Student: The target is a putative autotransporter adhesin-like protein from Chitinophaga skermanii.

Its sequence is: MSIATTRVVVQKGLSTKLEIIADKNILPYIKTQVKNECLTIGTLRNISLQPSQSIEIHITTPTLHTLRNSGSAQIVLPVTTAVEALQVYNSGSGSMELLLEAGLLEVCNSGSGELTLAGDVAKLSCNSSGSGHVKAENCFVKEVYFNASGSGQSYFSCGEKLVGFISGSGGVYYNGNPSFVQVDSPGSGKLSKN

The starting 79-residue minibinder is: GWPRPRAPFDDEPFPYQVADLDGDDTSRARVVLYVDEDGDFMATVTDLDDDDGDRERRYRLRRRRDRRGRRLVELVRVD

Computed backbone of the complex, before any changes:
């Protein structure tokens, strides 16, 4: 393995906790900041990590409203996380793997990284504008609303309503038997039922 | 969501100067930041490559200013 990796595990719990596991010589270069109830984690500018070293970050929080990945890290919700609403932004080259039970899930996948969703969701709003894929075939959603304007592929599992636009070149694939389907495809991408 | 207004280092970077963290020490450490039951911001630093197993240090975080008026966070060892 020749590339250093950062893995961020997020979990809902009763307490607020931030755990960082890294080599002692790189810890001073890991920057954390809380502003307006938003935890931001990054590195200081102009710092090169050794390829063989990893950074592990574990976050416990009683509330979770927004997850944002603008870097190359992997962000995971590894245990089914129940939320009324969640906003998700994946704008870098990293990945996000989220196991959810949600009322409203809003996602934007605008980078080259992969966004994987699983679990049960009442309403999914998905904006895919980059080259990365949205893999939500194991996320059972009653109502899917999407805008696919990039070249990445999107995969959904939809039970009741599927509404969207395909203005880019990426394909949109779905399973399930929604009773209402309204999808406009002005671009070259196609809607395909699996 | 982090607690308000007692979130650690609100609007300030989080300093990690709790041990000898110079540039050639590649041994692993765990830094745990949390809020205890009294609402105090705490840090625990554990040396993971030490065979001793009891090399855990606990700190209370205090906001301070240096002689030039710059904001900093002091780690006050509690054990």
């Amino acid at each position: 393995m020749s590339i250093a990796t950062t893995r961020v595990v997020v979990q809902k719990g009763l307490s607020t906790k931030l755990e960082i596991i890294a080599d002692k010589n790189i810890l001073p270069y890991i920057k954390t900041q809380v502003k307006n109830e938003c935890l931001t984690i990054g590195t200081l500018r102009n710092i090169s990590l050794q390829p063989s070293q990893s950074i592990e970050i574990h976050i416990t929080t009683p509330t979770l409203h927004t997850l944002r990945n603008s870097g190359s890290a992997q962000i995971v919700l590894p245990v089914t996380t129940a939320v009324e609403a969640l906003q998700v932004y994946n704008s870098g080259s990293g990945s996000m793997e989220l196991l959810l039970e949600a009322g409203l899930l809003e996602v934007c996948n605008s980078g080259s990284g992969e966004l994987t969703l699983a679990g049960d969701v009442a309403k999914l709003s998905c904006n895919s504008s980059g080259s990365g894929h949205v893999k939500a075939e194991n996320c059972f959603v009653k109502e899917v609303y999407f805008n696919a304007s990039g070249s990445g592929q999107s995969y959904f599992s939809c039970g009741e309503k599927l509404v969207g636009f395909i203005s880019g070149s990426g394909g949109v694939y779905y399973n399930g038997n929604p009773s209402f389907v309204q999808v406009d495809s002005p671009g070259s991408g196609k809607l395909s039922k699996n | 969501g982090w607690p308000r207004p007692r979130a650690p280092f609100d609007d300030e970077p989080f300093p990690y100067q709790v041990a000898d963290l110079d540039g050639d020490d590649t041994s692993r450490a765990r830094v745990v930041l949390y809020v205890d039951e009294d609402g105090d911001f705490m840090a625990t630093v554990t040396d993971l490559d030490d065979d001793d197993g009891d090399r855990e240090r606990r700190y209370r975080l205090r906001r301070r200013r240096d002689r030039r008026g710059r904001r900093l966070v002091e780690l006050v060892r509690v054990d």

Where does it sit?

Tutor: Mainly along the target's strand around L18 to A22, paired with the binder's second strand. All structures and outcomes here are computed predictions, not measurements. Each mutant is compared with the parent, the best design so far, and swaps always name binder residues.

Student: What happens to binding if we go with P5->V/L33->R?

Tutor: It is predicted to improve, making this the parent. On strand 2, R33 keeps leucine's backbone bond and packing with target L18 and adds a hydrogen bond to target T32. That longer, polar reach may help, though the first-strand swap, without lasting contacts before or after, could contribute.

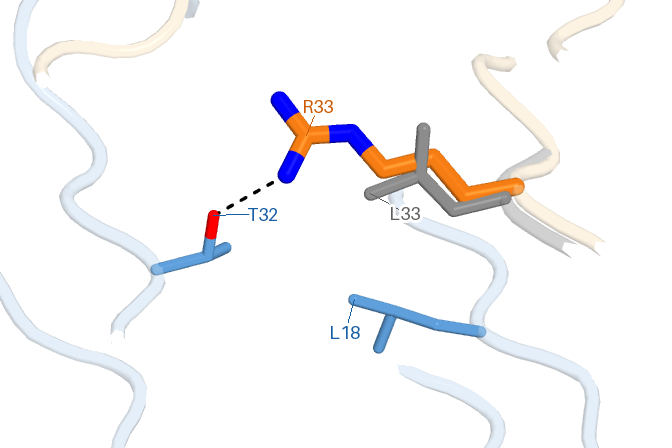
L33->R beside target L18 and T32, with the old side chain gray, the new one orange and target residues blue. Throughout, dashed lines are the polar contacts of just the one model drawn; only those that persist from model to model count as bonds in the text.

Student: True or false: relative to the parent, L21->F would favor binding.

Tutor: False; predicted binding is about the same, so the parent stays. This loop leucine rests against target K24. The larger ring also reaches target L27, without evident benefit.

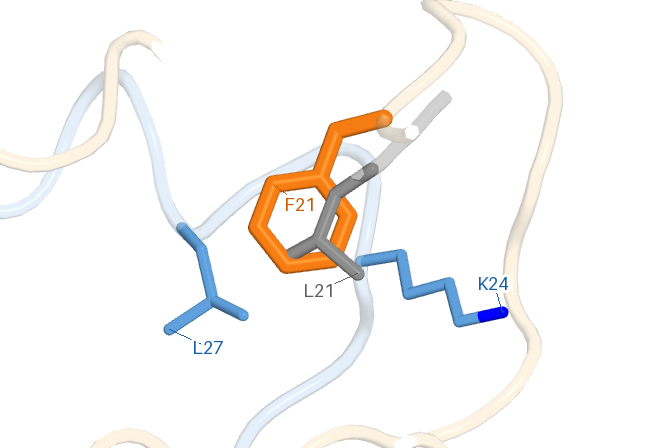
L21->F beside target K24 and L27.

Student: If we introduce R4->K/E12->K/R28->E, should we expect improvement?

Tutor: No, expect a large decline, with no reliable pose. The parent's R28, on strand 2, forms a salt bridge with target D23, which glutamate would probably repel. Changing binder R4, against target E37, or E12, grazing target Q33, may also matter.

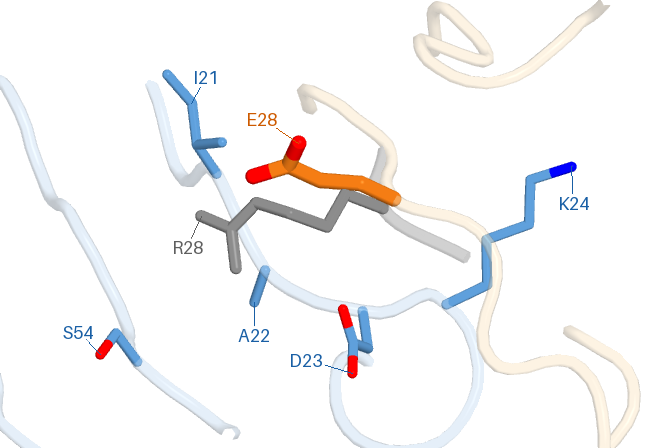
R28->E beside target I21, A22, D23, K24 and S54.

Student: Is A29->S/V32->E expected to increase affinity?

Tutor: No, a decrease is expected, and the placement is uncertain. In the parent's strand 2, A29 lies against target K24, and V32 against target K17 and E19. Glutamate near E19 may be unfavorable, but neither swap is isolated.

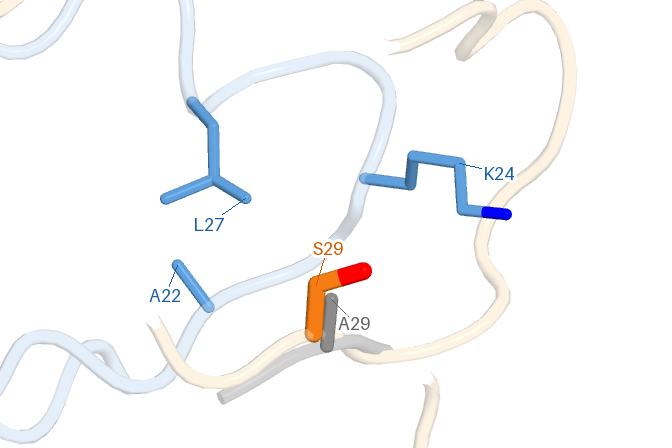
A29->S beside target A22, K24 and L27.

Student: What happens with P3->V/R4->D?

Tutor: Predicted binding improves, and both carry forward. The pose shifts, and strand 1 forms backbone bonds with target L39, I41, R68, S70 and G71. Position 3 leaves target T63 for I75, while position 4 trades target E37 for a salt bridge with R68 and a hydrogen bond to T40. Valine offers the backbone NH that proline lacks, plausibly helping the strands pair.

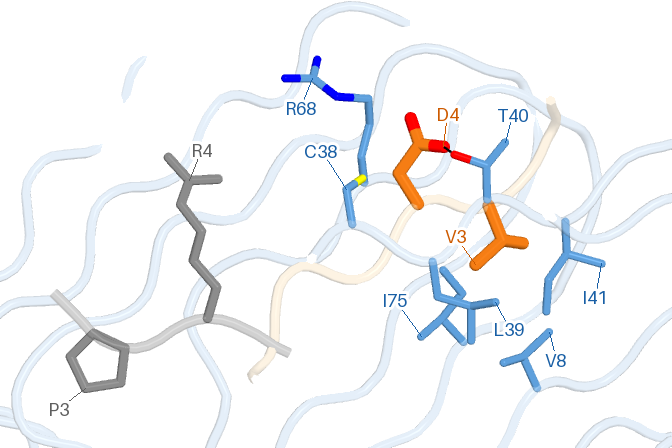
P3->V/R4->D near target T40, I41, R68 and I75, with the old binder laid onto the new pose.

Student: True or false: P13->K/F14->Q/R30->I would favor binding.

Tutor: False; the prediction is far worse and yields no trustworthy pose. Isoleucine cannot keep the salt bridge from R30, on strand 2, to target E19. Binder P13 and F14 have little target contact in the parent, though they might shape their loop.

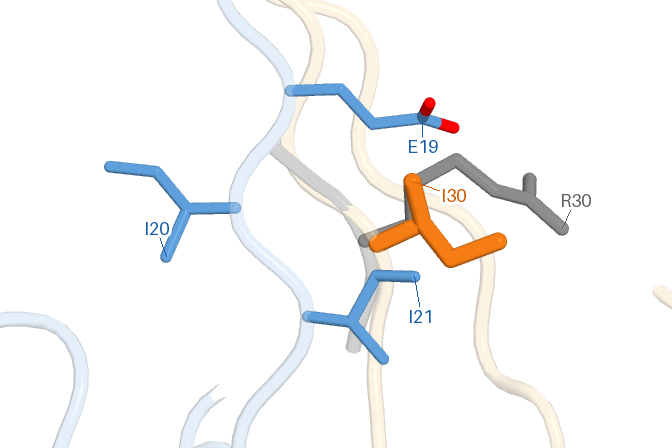
R30->I beside target E19, I20 and I21.

Student: If we introduce D10->T/L21->F/V45->I, should the binder improve?

Tutor: Yes, improvement is expected, and this becomes the parent. F21 covers target K24 and L27, where leucine now meets only L27. Loop position 10 still just brushes target V34, and position 45, on strand 3, has no stable target contact. Since L21->F alone is neutral in an earlier parent, the gain may depend on its companions or the shifted pose.

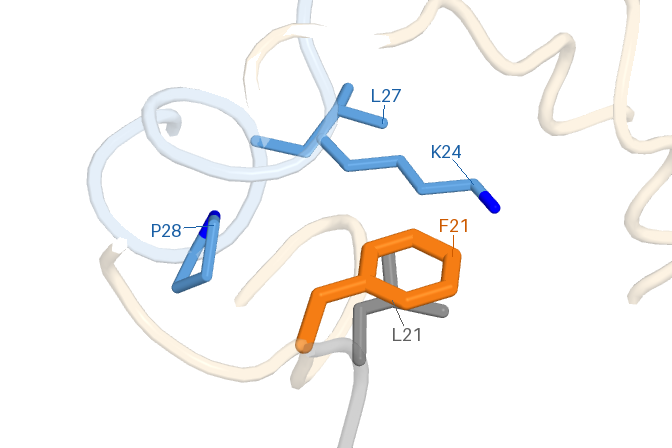
L21->F beside target K24, L27 and P28.

Student: Is P8->H/V31->D expected to increase affinity?

Tutor: No, a large decrease is expected, without a dependable pose. The parent's loop P8 rests on target P62 and T63, while its V31 pairs with target I20 and touches L27. Aspartate suits strands poorly and would put charge beside that leucine, a plausible cost alongside losing the proline.

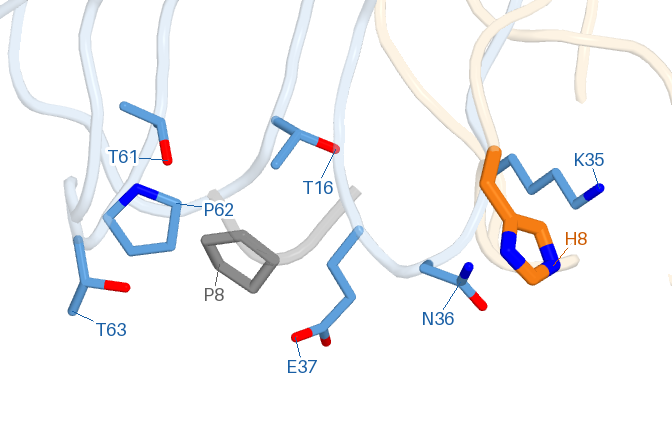
P8->H near target T61, P62 and T63, with the mutant laid onto the parent's pose.

Student: What happens if we go with G1->I/V5->I/F9->M?

Tutor: Modelled binding gets weaker. I1 gains packing with target T6 and T43, and I5 reaches target I59, but loop residue 9 loses I59 and binder W2 loses its hold on target T6 and I41. Added bulk around strand 1 may displace better contacts.

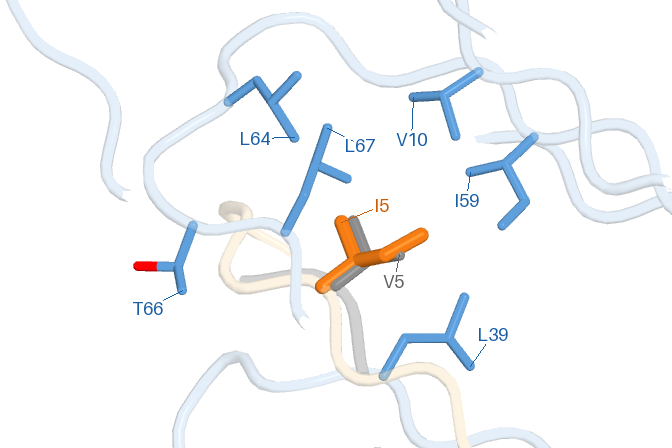
V5->I beside target L39, I59 and L67.

Student: True or false: F9->I/R28->N would favor binding.

Tutor: False; it is predicted to disfavor binding strongly. I9 loses target I59. Short, neutral N28 gives up arginine's salt bridges to target D23 and E56 and its hydrogen bond to the S54 backbone. That acidic patch seems to want a long, positive side chain, though both swaps may hurt.

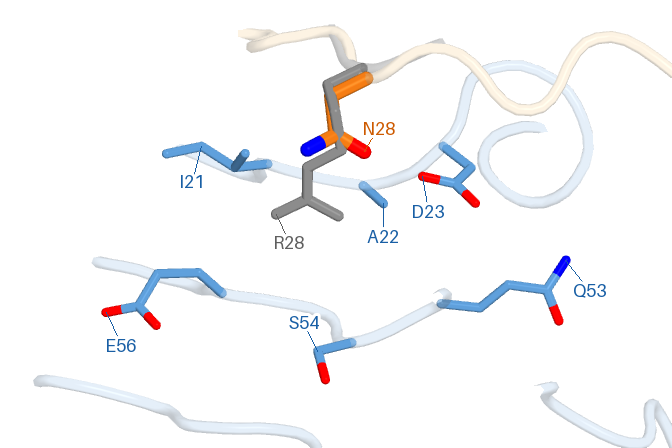
R28->N beside target D23, S54 and E56.

Student: If we introduce A7->S/D25->N, should we expect improvement?

Tutor: No, expect a decline. Both loop positions keep their backbone bonds, but S7 loses alanine's packing against target T61, and N25 loses aspartate's salt bridge to target K24. Either added polarity at 7 or lost charge at 25 could account for it.

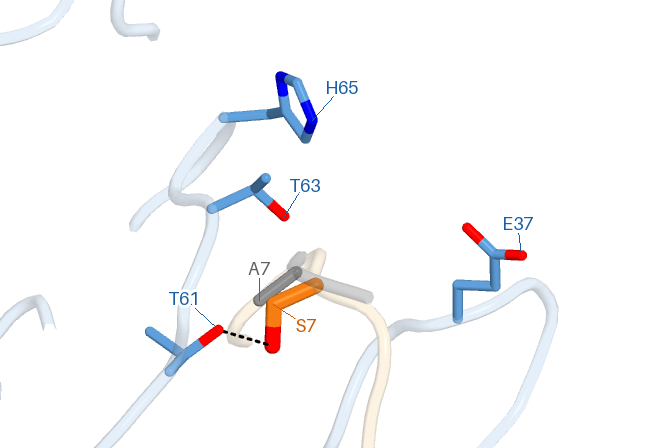
A7->S beside target E37, T61, T63 and H65.

Student: Is P15->D/V32->F expected to increase affinity?

Tutor: No, a decrease is expected. Loop P15 lies against target K31 and Q33, whereas aspartate only skims that strand. F32 meets the same target K17 and E19 as valine, and binder R28 loses its bridge to target E56. The contacts don't single out a cause.

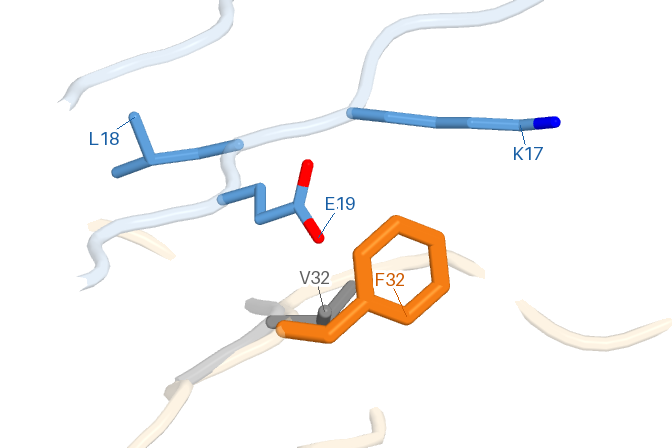
V32->F beside target K17, L18 and E19.

Student: What happens to binding with P15->G/A19->L?

Tutor: It improves in the prediction, giving a new parent. Loop residue L19 settles against target L27 and P28, a nonpolar helical patch that alanine hardly reaches. G15 gives up proline's packing, but its flexibility may allow binder F14's new contacts with target T16 and K17.

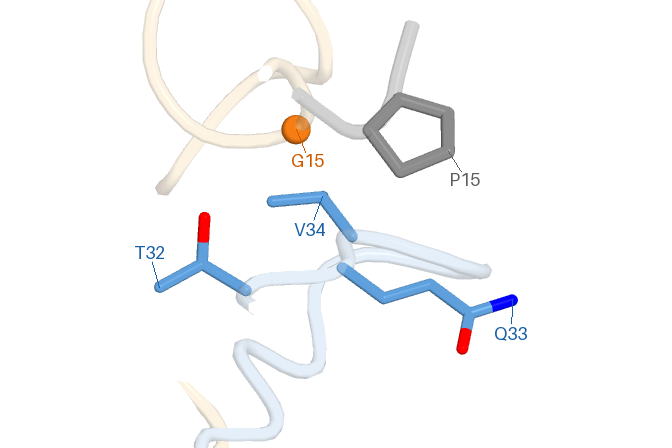
P15->G near target T32, Q33 and V34, with the old binder laid onto the new pose.

Student: True or false: Q17->V/R33->L would favor binding.

Tutor: False; computed binding weakens. Loop Q17 hydrogen-bonds to the target backbone at I30 and T32, and binder R33 also bonds to T32. Valine and leucine touch target T32 and L18 respectively, but their side chains cannot hydrogen-bond, which may be the cost.

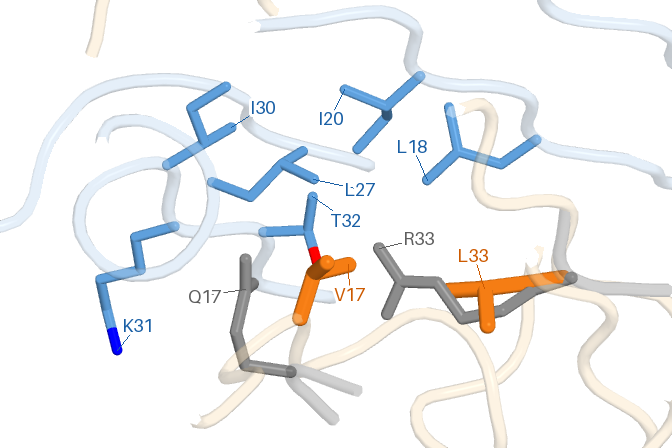
Q17->V/R33->L beside target L18, I30 and T32.

Student: If we introduce F9->N/V32->T, should the binder improve?

Tutor: No, expect a decline. The F9 ring nestles among target T16, L39, I59 and T61, while asparagine only grazes T16. Emptying that largely nonpolar site probably costs something. Threonine at binder position 32 trades packing on target E19 for a hydrogen bond, with unknown separate effect.

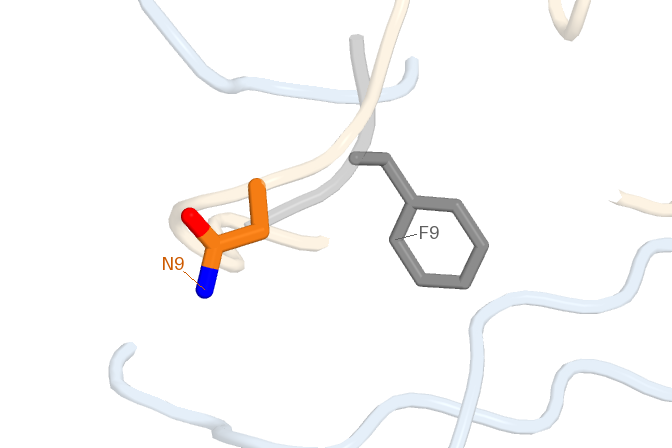
F9->N, with the old binder laid onto the new pose.

Student: Is A7->N/Y16->R expected to increase affinity?

Tutor: No, a decrease is expected. Loop residue 16 gains a backbone bond with target T32, but N7 loses alanine's contacts with target T61 and L64, and binder F9 leaves target L39 and I59. As with serine, a larger, polar residue may fit position 7 poorly.

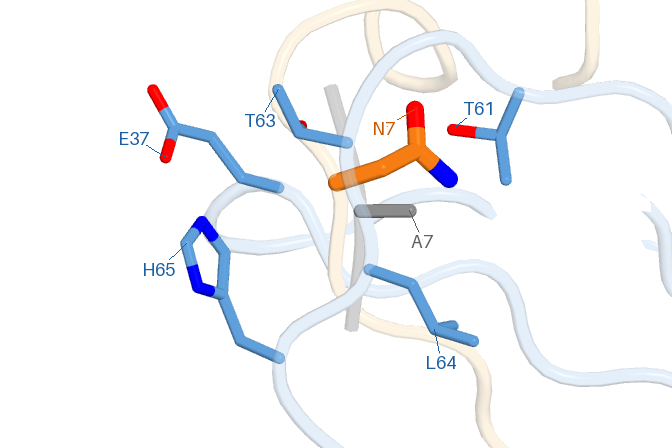
A7->N beside target E37, T61 and L64.

Student: What happens if we go with P13->A/Y16->V?

Tutor: Predicted binding improves, and both are kept. Where tyrosine hardly meets target T32, V16 bonds to its backbone and leans on target K31. Valine's liking for extended backbones may help, although arginine makes that bond too. Loop position 13 stays without lasting contact but could act indirectly.

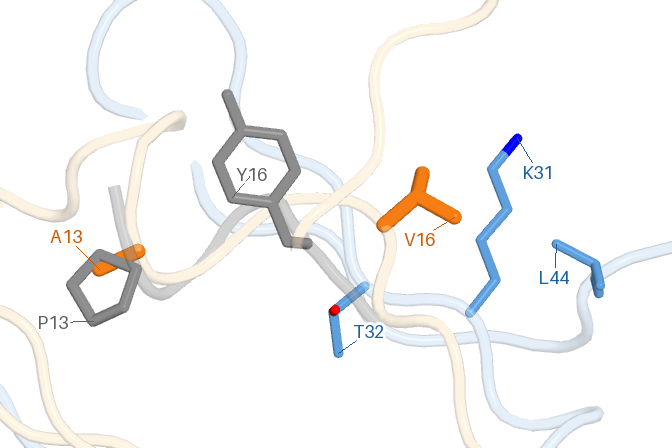
P13->A/Y16->V with target K31, T32 and L44.

Student: True or false: Q17->I would favor binding.

Tutor: True, as predicted, and it becomes the parent. In this background glutamine only brushes target T32, as does isoleucine, so there are no hydrogen bonds to the target left to lose. Binder V16 gains contact with target Q33. Isoleucine may steady the loop, but its own contacts don't explain the gain.

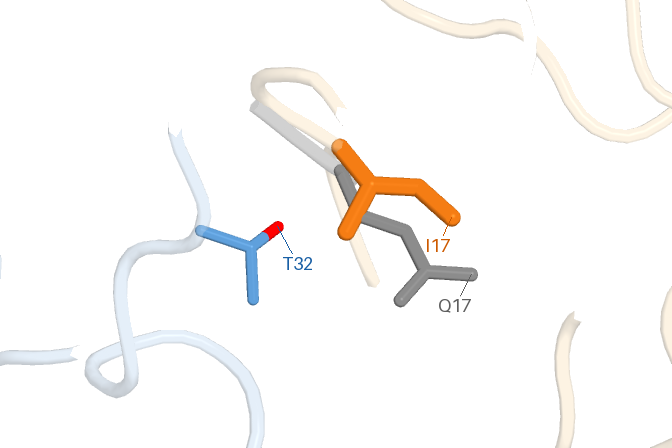
Q17->I beside target T32.

Student: Which design is best overall?

Tutor: That one, predicted to be far better than the start, with a confidently modelled interface. It carries P3->V/R4->D/P5->V/D10->T/P13->A/P15->G/Y16->V/Q17->I/A19->L/L21->F/L33->R/V45->I.

Its sequence is: GWVDVRAPFTDEAFGVIVLDFDGDDTSRARVVRYVDEDGDFMATITDLDDDDGDRERRYRLRRRRDRRGRRLVELVRVD

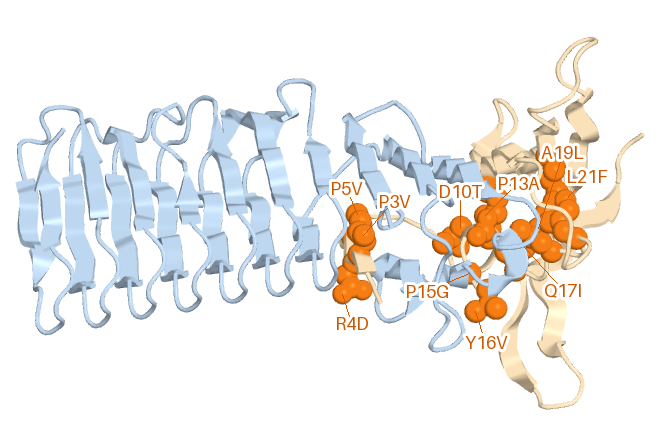
The final complex, with the target pale blue, the binder pale orange and side chains that differ from the start as orange spheres.

Student: So what does this target want from a binder?

Tutor: The predictions favor backbone pairing through both of the binder's first two strands. On strand 1, they favor nonpolar W2, V3 and V5, with acidic D4 facing target R68. On strand 2, they favor small nonpolar residues at 29, 31 and 32, and arginines at 28, 30 and 33 to reach target D23, E19 and T32.

In the loops, they favor small A7, aromatic F9 against target L39 and I59, branched V16 and I17 near target T32, hydrophobic L19 and F21 over target L27 and P28, and acidic D25 beside target K24.

They disfavor mutants that strip the charge from binder positions 25, 28 or 30, put polar residues at 7 or 9, or place acids at 28, 31 or 32. Most swaps come in groups, so these preferences for individual positions remain inferences.